User: The target is a group 1 glycosyl transferase from Oscillatoriophycideae.

Target sequence: MSRIDPKKGLNFLIEATEKLLKKGIKFHLVLAGSNPQDPVYEEKIKQQINDSSLAKYTTITGFVQGDLKIGLLQDADMFILPSYYENFGIAVAEAMATGTPVIISEGVYIWPDVKNYDAGWVTTLDVDALTQAIETAILSPEIREERGKKAYQLVKDKYSWSAIAQQVIEAYHNLNN

Starting minibinder: QSPAARRAREVRAALKALLGIPPDEPDPDDGYIVLHPNLDKLGNTAFSRWMRKNYPEAFEAAQ

Predicted complex (target, then binder):
């Protein structure tokens, strides 16, 4: 996720987390980012949260970078990206690099890697599916921790400099066949 | 900086190179959604200290 943008599926996230609050499940949600290119939408999302049961369980920080960004990812028990479309999902890979498991939609390009490594949860873009994934992650700390380790392994295997260099080498070999 | 920080920066750099994105160009996907089942159990990172300083009300609501 980068900005507060309609394609990030924030409406599904808000509805899913509201359902969890109704069930008495405790959590705190942090939304870090901004959308200076669409401030009307950004304010709509802020207002929707502030008018909801999520108001006192959500912190909207604005843009974060550097050590704050890394700490945000590393301190998290899960990273969530319920996007309609992500070209790759670099933010997902960053979260996994800190050992944080991810909950992503099938709109995120790298979702097959996440599924195959058991590096988190992959859902359809559907409120009930997202609610179930988040609930399972909240209530299963040992599974979260295990999947965070798998997420780190995925990064080492496929998204490191050495892994990327190897993929390029293999592509050259396939082209020369 | 921590090993986690180094890994995350290396991953972003490597993926930007793979995708043909200039290293200095901002990623249009910068932004993050994270969830904490218990905010009181945050570690001791720059982020957790920043959160306690700037958003103390978040920790009161978690009670």
């Amino acid at each position: 996720m980068s900005r507060i943008d309609p394609k990030k599926g924030l409406n599904f996230l808000i509805e899913a987390t509201e359902k969890l609050l109704k069930k008495g499940i405790k959590f705190h949600l942090v939304l870090a980012g901004s959308n200076p290119q669409d401030p009307v939408y950004e304010e709509k999302i802020k207002q929707q949260i502030n008018d909801s049961s999520l108001a006192k369980y959500t912190t909207i920080t604005g843009f974060v970078q550097g050590d704050l960004k890394i700490g945000l990812l590393q301190d998290a028990d899960m990273f969530i990206l319920p996007s309609y479309y992500e070209n790759f999902g670099i933010a997902v890979a960053e979260a996994m690099a800190t050992g944080t498991p991810v909950i992503i939609s099938e709109g995120v390009y790298i979702w097959p890697d996440v599924k195959n490594y058991d590096a988190g949860w992959v859902t359809t873009l559907d409120v009930d599916a997202l609610t179930q994934a988040i609930e399972t992650a909240i209530l299963s700390p040992e599974i979260r921790e295990e999947r965070g380790k798998k997420a780190y392994q995925l990064v080492k295997d496929k998204y490191s400099w050495s892994a990327i260099a190897q993929q390029v080498i293999e592509a050259y070999h396939n082209l020369n066949n | 900086q921590s090993p986690a920080a180094r890994r995350a920066r290396e991953v972003r750099a490597a993926l930007k190179a793979l995708l043909g994105i200039p290293p200095d160009e901002p990623d249009p996907d910068d932004g993050y959604i994270v969830l904490h089942p218990n905010l009181d159990k945050l570690g001791n990172t720059a982020f957790s200290r920043w959160m306690r300083k700037n958003y103390p009300e978040a920790f009161e609501a978690a009670q």

Reply: All structures and binding changes here are computed predictions, not measurements.

User: Trial 1 makes the binder replacements Pro37Val and Phe47Tyr. Loop residue Pro37 touches target Asp77 and Ile138; Phe47, in helix 2, touches target Val30, Gly71 and Leu72. What happens to binding?

Reply: It is predicted to improve, so this becomes the reference, the design we build on and compare against. Val37 adds a backbone hydrogen bond to target Asp77, while Tyr47 trades target Val30 for Asp75. Valine's backbone NH, which proline lacks, may help, though neither replacement is isolated.

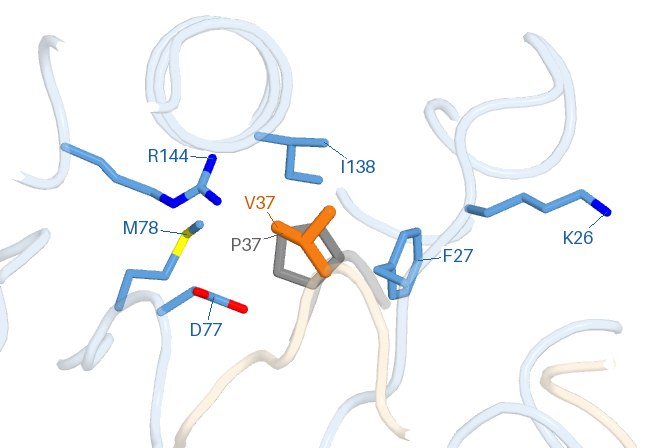
Pro37Val near target Asp77 and Ile138, with the old side chain gray, the new orange and target residues blue. Throughout, dashed lines are the polar contacts of just the one model drawn; the text counts only contacts that most of the models share.

User: Trial 2 changes loops with Val37His, Leu42Asn and Thr45His. Val37 contacts target Asp77 and Ile138; the others contact target Asp75. What is the predicted consequence?

Reply: Decline, and a large one. His37 gains a hydrogen bond to target Lys26, but Asn42 and His45 both let go of target Asp75, probably loosening this stretch.

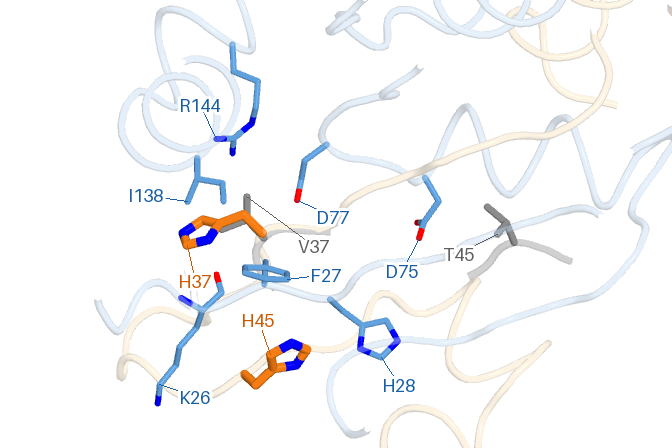
Val37His and Thr45His near target Lys26, Asp75 and Asp77.

User: Trial 3 is Asp30Glu, at a loop position grazing target Gly33. What would you expect it to do to binding?

Reply: Probably strengthen it, making this the reference. Glu30 only brushes target Ala32 and Gly33, while binder Glu10 gains contact and a hydrogen bond with target Trp161. The local contacts don't explain the gain.

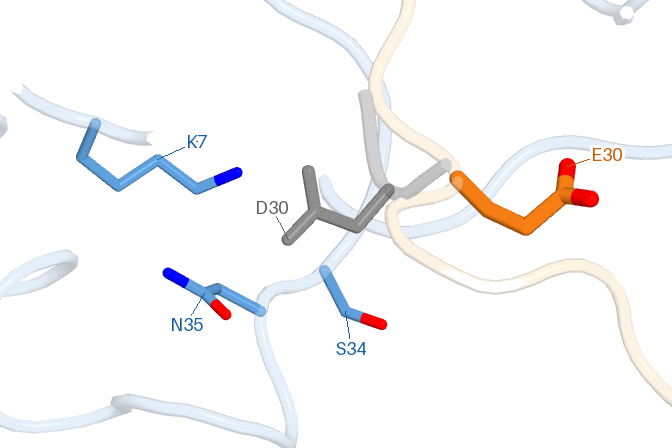
Asp30Glu near target Lys7, Ser34 and Asn35.

User: Trial 4 pairs Ile33Lys with Trp50Ile. Strand residue Ile33 meets target Leu10, Leu13 and Ile80; Trp50, in helix 2, meets target Thr61, Val64 and Leu68. Is binding up, down or flat?

Reply: Far down in the prediction, with no reliable placement of the binder. Burying a charge among hydrophobic residues is a plausible cause, though shrinking Trp50 may contribute.

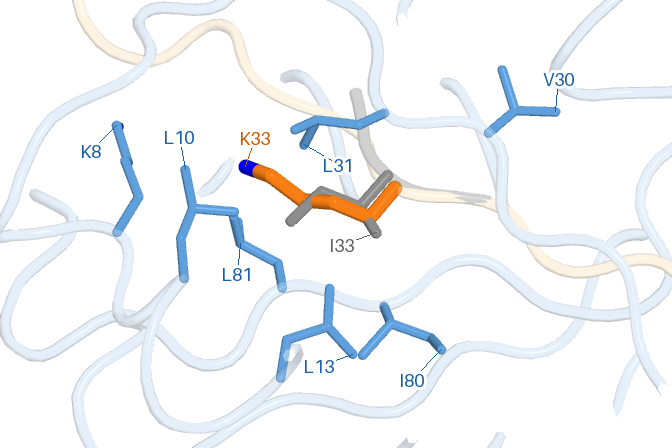
Ile33Lys near target Leu10, Leu13 and Ile80.

User: Trial 5 combines Ala4Ser and Ala5Met in helix 1 with Leu42Arg. Ala4 touches target Gln74 and Thr98, Ala5 target Ile70, and Leu42 target Asp75. Is the target held more firmly?

Reply: No, less firmly, as modelled. Met5 keeps its contact and Arg42 adds a salt bridge to target Asp77, but Ser4 only skims target Gln74. Lost packing may outweigh the new charge pair.

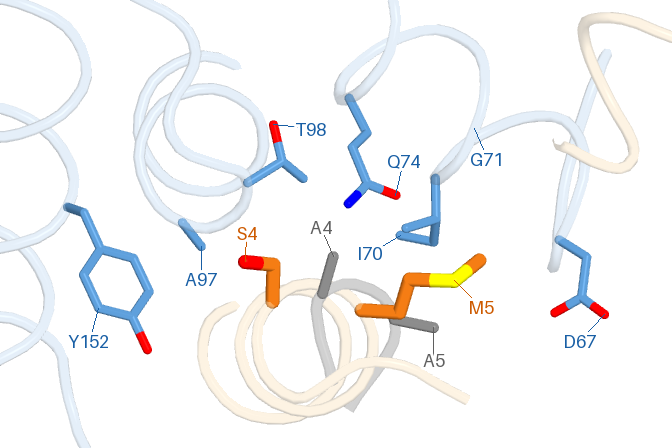
Ala4Ser and Ala5Met near target Ile70, Gln74 and Thr98.

User: Trial 6 is Glu30Met, where glutamate brushes target Ala32 and Gly33. What happens to binding?

Reply: Nothing really; the prediction is roughly unchanged, and the reference stays. Met30 grazes target Ser34. Binder Glu10 loses its hydrogen bond to target Trp161, suggesting that bond matters little.

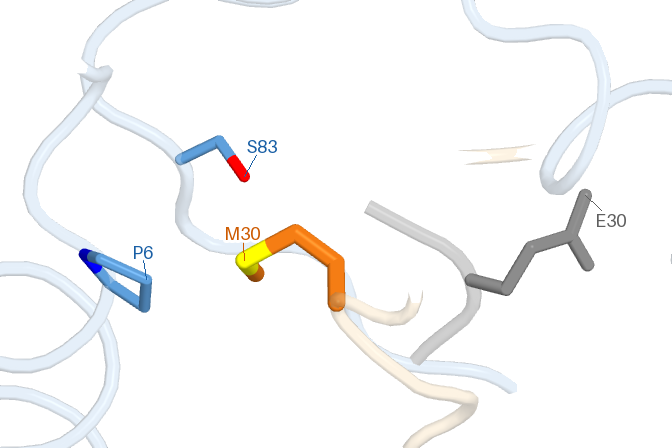
Glu30Met near target Pro6 and Ser83, with the old binder overlaid on the new pose.

User: Trial 7 tries Thr45Ser and Trp50Phe. Thr45 hydrogen-bonds to target Asp75; Trp50 rests against target Thr61, Val64 and Leu68. A verdict on the predicted effect?

Reply: None, so the reference stays. Ser45 keeps the hydrogen bond and Phe50 loses only target Val64. A hydroxyl and an aromatic ring seem sufficient here.

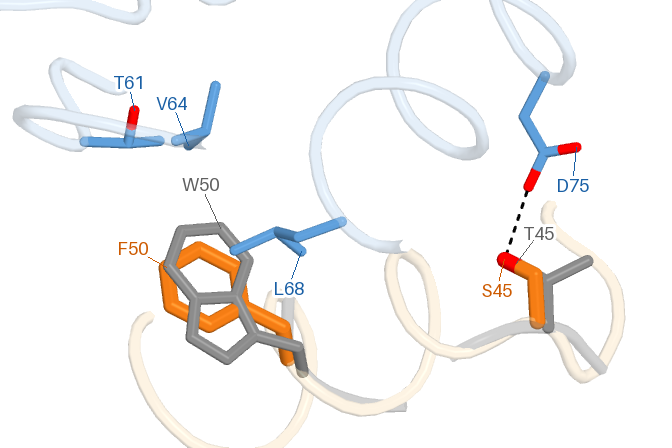
Trp50Phe and Thr45Ser near target Thr61, Leu68 and Asp75.

User: Trial 8 brings Arg7Leu, Gly31Leu and Tyr47Phe. Helical Arg7 touches target Tyr152 and hydrogen-bonds to target Ala97. Loop residue Gly31 grazes target Ala32 and Ala91; Tyr47 meets target Gly71, Leu72 and Asp75. What would you expect for binding?

Reply: Probably stronger, and this becomes the reference. Leu7 lies against target Ala97, Tyr152, Val155 and Lys156. Leu31 pairs backbones with target Ser2 and reaches target Arg3, Ile4, Lys8 and Leu10. Phe47 keeps tyrosine's contacts. Added nonpolar packing likely helps, though individual credit is uncertain.

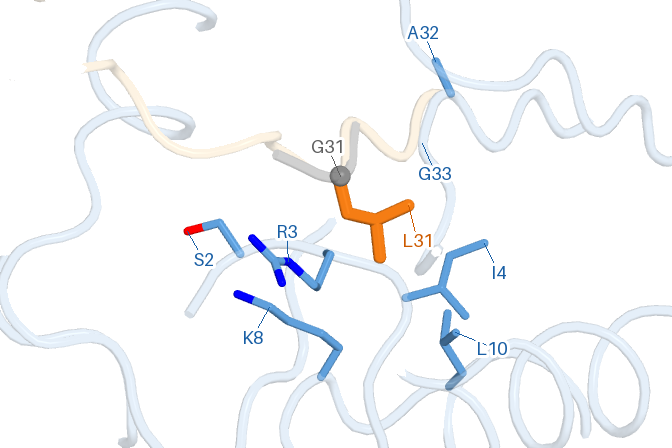
Gly31Leu near target Ser2, Ile4 and Leu10.

User: Trial 9 is Ala62Leu, at a helix 3 position without stable target contact. Up, down or flat?

Reply: Flat, by prediction, so it isn't kept. Leucine also finds no lasting partner, which probably explains the indifference.

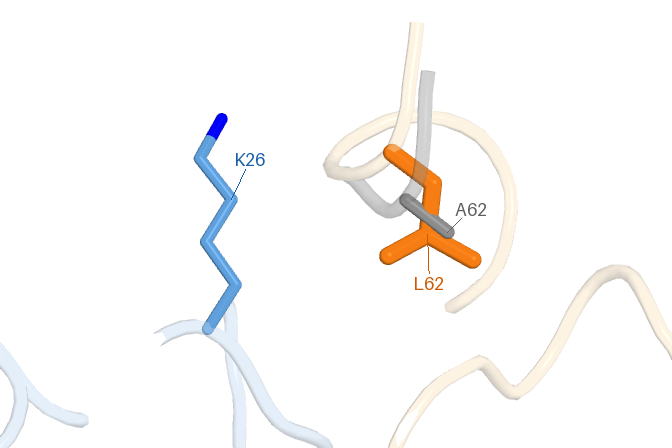
Ala62Leu near target Lys26.

User: Trial 10 combines Ile33Trp, His36Leu and Ala61Val. On the strand, Ile33 contacts target Leu13, Leu31 and Ile80, and His36 target His28, Asp75 and Ala76. Helical Ala61 touches target Lys56 and Tyr57. Is binding firmer than the reference's?

Reply: No, it is predicted to be much weaker. Trp33 now pairs backbones with target Ala32, and Leu36 with target Asp77 and Met78, previously the partners of binder Tyr32 and Leu35. Val61 retains only target Tyr57. The strand apparently slips by one residue, perhaps because tryptophan cannot fit isoleucine's pocket.

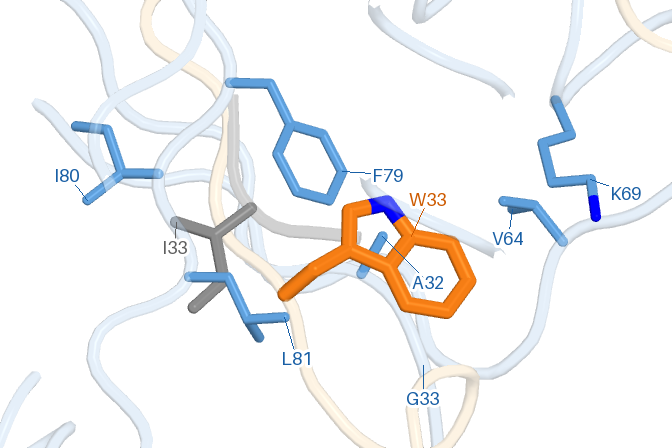
Ile33Trp near target Ala32, Lys69 and Phe79.

User: Trial 11 is Gln63Leu. This terminal residue's backbone hydrogen-bonds to target Lys26. What happens to binding?

Reply: Predicted binding is about the same, and the reference stands. Leu63 has no persistent contact, so that bond appears dispensable.

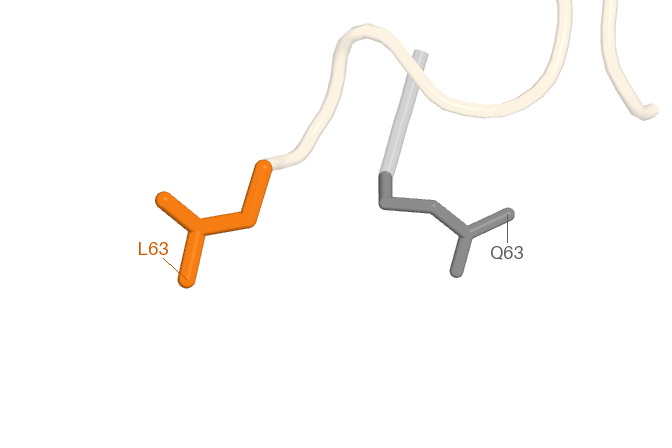
Gln63Leu, with the old binder overlaid on the new pose and no target residue close enough to draw.

User: Trial 12 makes Leu35Ile, Phe47Trp and Met51Gln. Strand residue Leu35 sits among target Phe27, Leu29, Met78, Ile80 and Ile138. In helix 2, Phe47 meets target Gly71, Leu72 and Asp75, and Met51 target Thr59. The predicted consequence?

Reply: Decline. Ile35 loses target Ile138 and Gln51 makes only glancing contacts, although Trp47 adds target Val30 and Thr61. Poorer hydrophobic fit at binder positions 35 and 51 may outweigh the larger ring's reach.

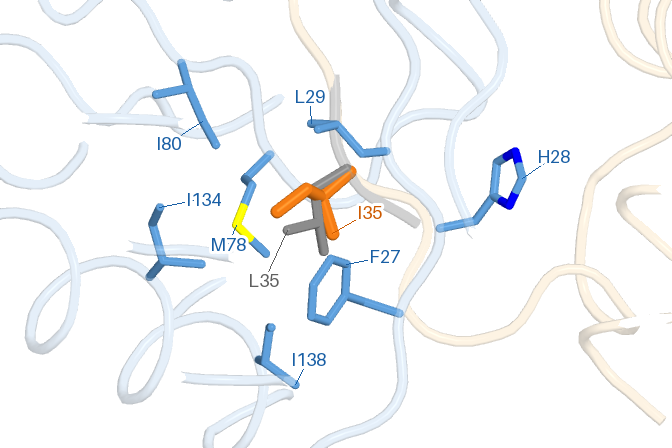
Leu35Ile near target Phe27, Met78 and Ile138.

User: Trial 13 pairs Leu7Ala with Leu35His. Leu7 touches target Ala97, Tyr152, Val155 and Lys156, and Leu35 fills the pocket just described. What should this do to binding?

Reply: It is expected to weaken it. Ala7 keeps only target Ala97; His35 preserves backbone pairing but loses target Leu29. Both sacrifice nonpolar surface, so either could be responsible.

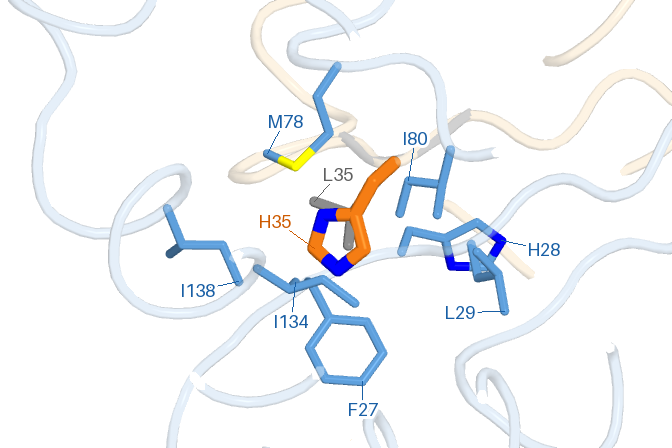
Leu35His near target Leu29, Met78 and Ile80.

User: Trial 14 tries Pro3Val, Ala8His and Asp29Phe. In helix 1, Pro3 skims target Tyr152 and Ala8 touches target Ala97; loop residue Asp29 meets target Phe63. Up, down or flat?

Reply: Down, in the prediction. Val3 changes little, His8 moves to target Ile70, Glu94 and Thr98, and Phe29 adds target Pro36. Binder Glu30 and Leu31 lose hydrogen bonds to target Ser2, so the extra bulk may displace their loop.

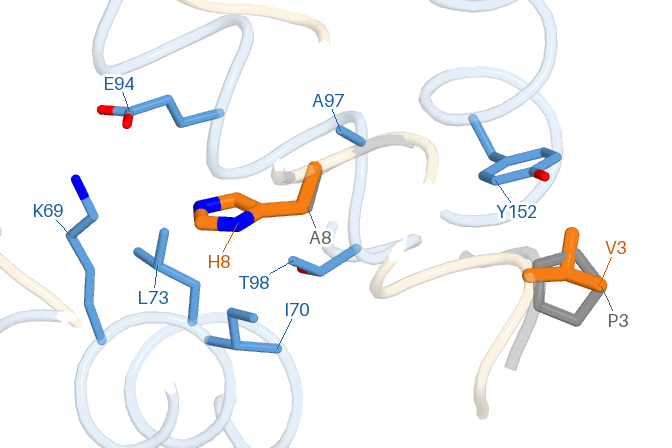
Ala8His and Pro3Val near target Ile70, Glu94 and Tyr152.

User: Trial 15 is Leu31Met. The leucine contacts target Ser2, Arg3, Ile4, Lys8 and Leu10. Is the target bound more firmly?

Reply: No, about as firmly, as computed, so the reference remains. Methionine exchanges those contacts for the target's own Leu31, while binder Ile33 regains target Leu10. Alternative hydrophobic packing may compensate.

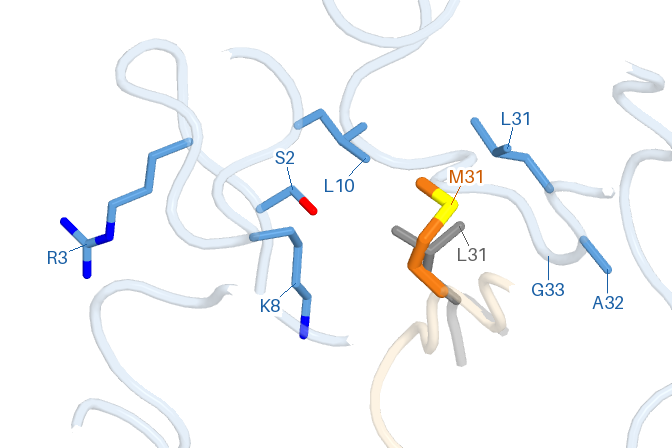
Leu31Met near target Ser2, Leu10 and Leu31.

User: Trial 16 combines the helical replacements Arg9Ala, Leu19Asn and Trp50Gln. Arg9 forms a salt bridge with target Asp67 and touches target Ile70. Leu19 meets target Phe88 and Ile90, and Trp50 target Thr61 and Leu68. What happens to binding?

Reply: It is predicted to weaken. Ala9 disengages, Asn19 only brushes target Phe88, and Gln50 keeps just target Leu68. The lost salt bridge and reduced packing could each contribute.

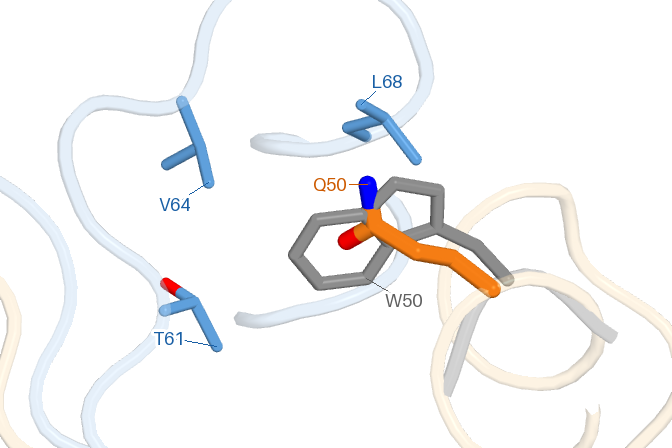
Trp50Gln near target Thr61, Val64 and Leu68.

User: Which design is best overall, and what does this target want?

Reply: The trial 8 design, predicted to bind far better than the start. It carries Arg7Leu, Asp30Glu, Gly31Leu and Pro37Val, with Phe47 restored.

Final sequence: QSPAARLAREVRAALKALLGIPPDEPDPDELYIVLHVNLDKLGNTAFSRWMRKNYPEAFEAAQ

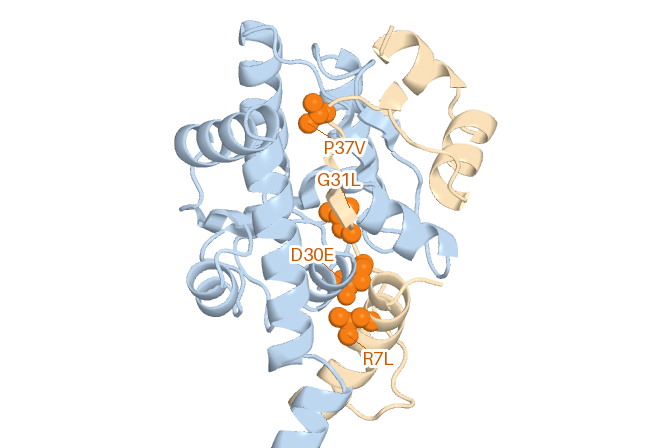
The final complex, with the target pale blue, the binder pale orange and side chains differing from the start as orange spheres.

The predictions favor a binder strand, residues 32 to 36, that pairs with the target's backbone and seats Ile33 and Leu35 in hydrophobic pockets. Around it they favor Val37, with leucine or methionine at binder position 31 and glutamate or methionine at 30.

In binder helix 1, they favor small residues at 4 and 8, leucines at 7 and 19, and Arg9 facing target Asp67. Further along, they favor a hydroxyl at 45 for target Asp75 and aromatic rings at 47 and 50. Leucine at 62 or 63 adds nothing evident.

They disfavor charge or bulk at binder position 33, reshaping Leu35, and polar replacements at hydrophobic contacts, though these cautions all come from trials with several replacements at once.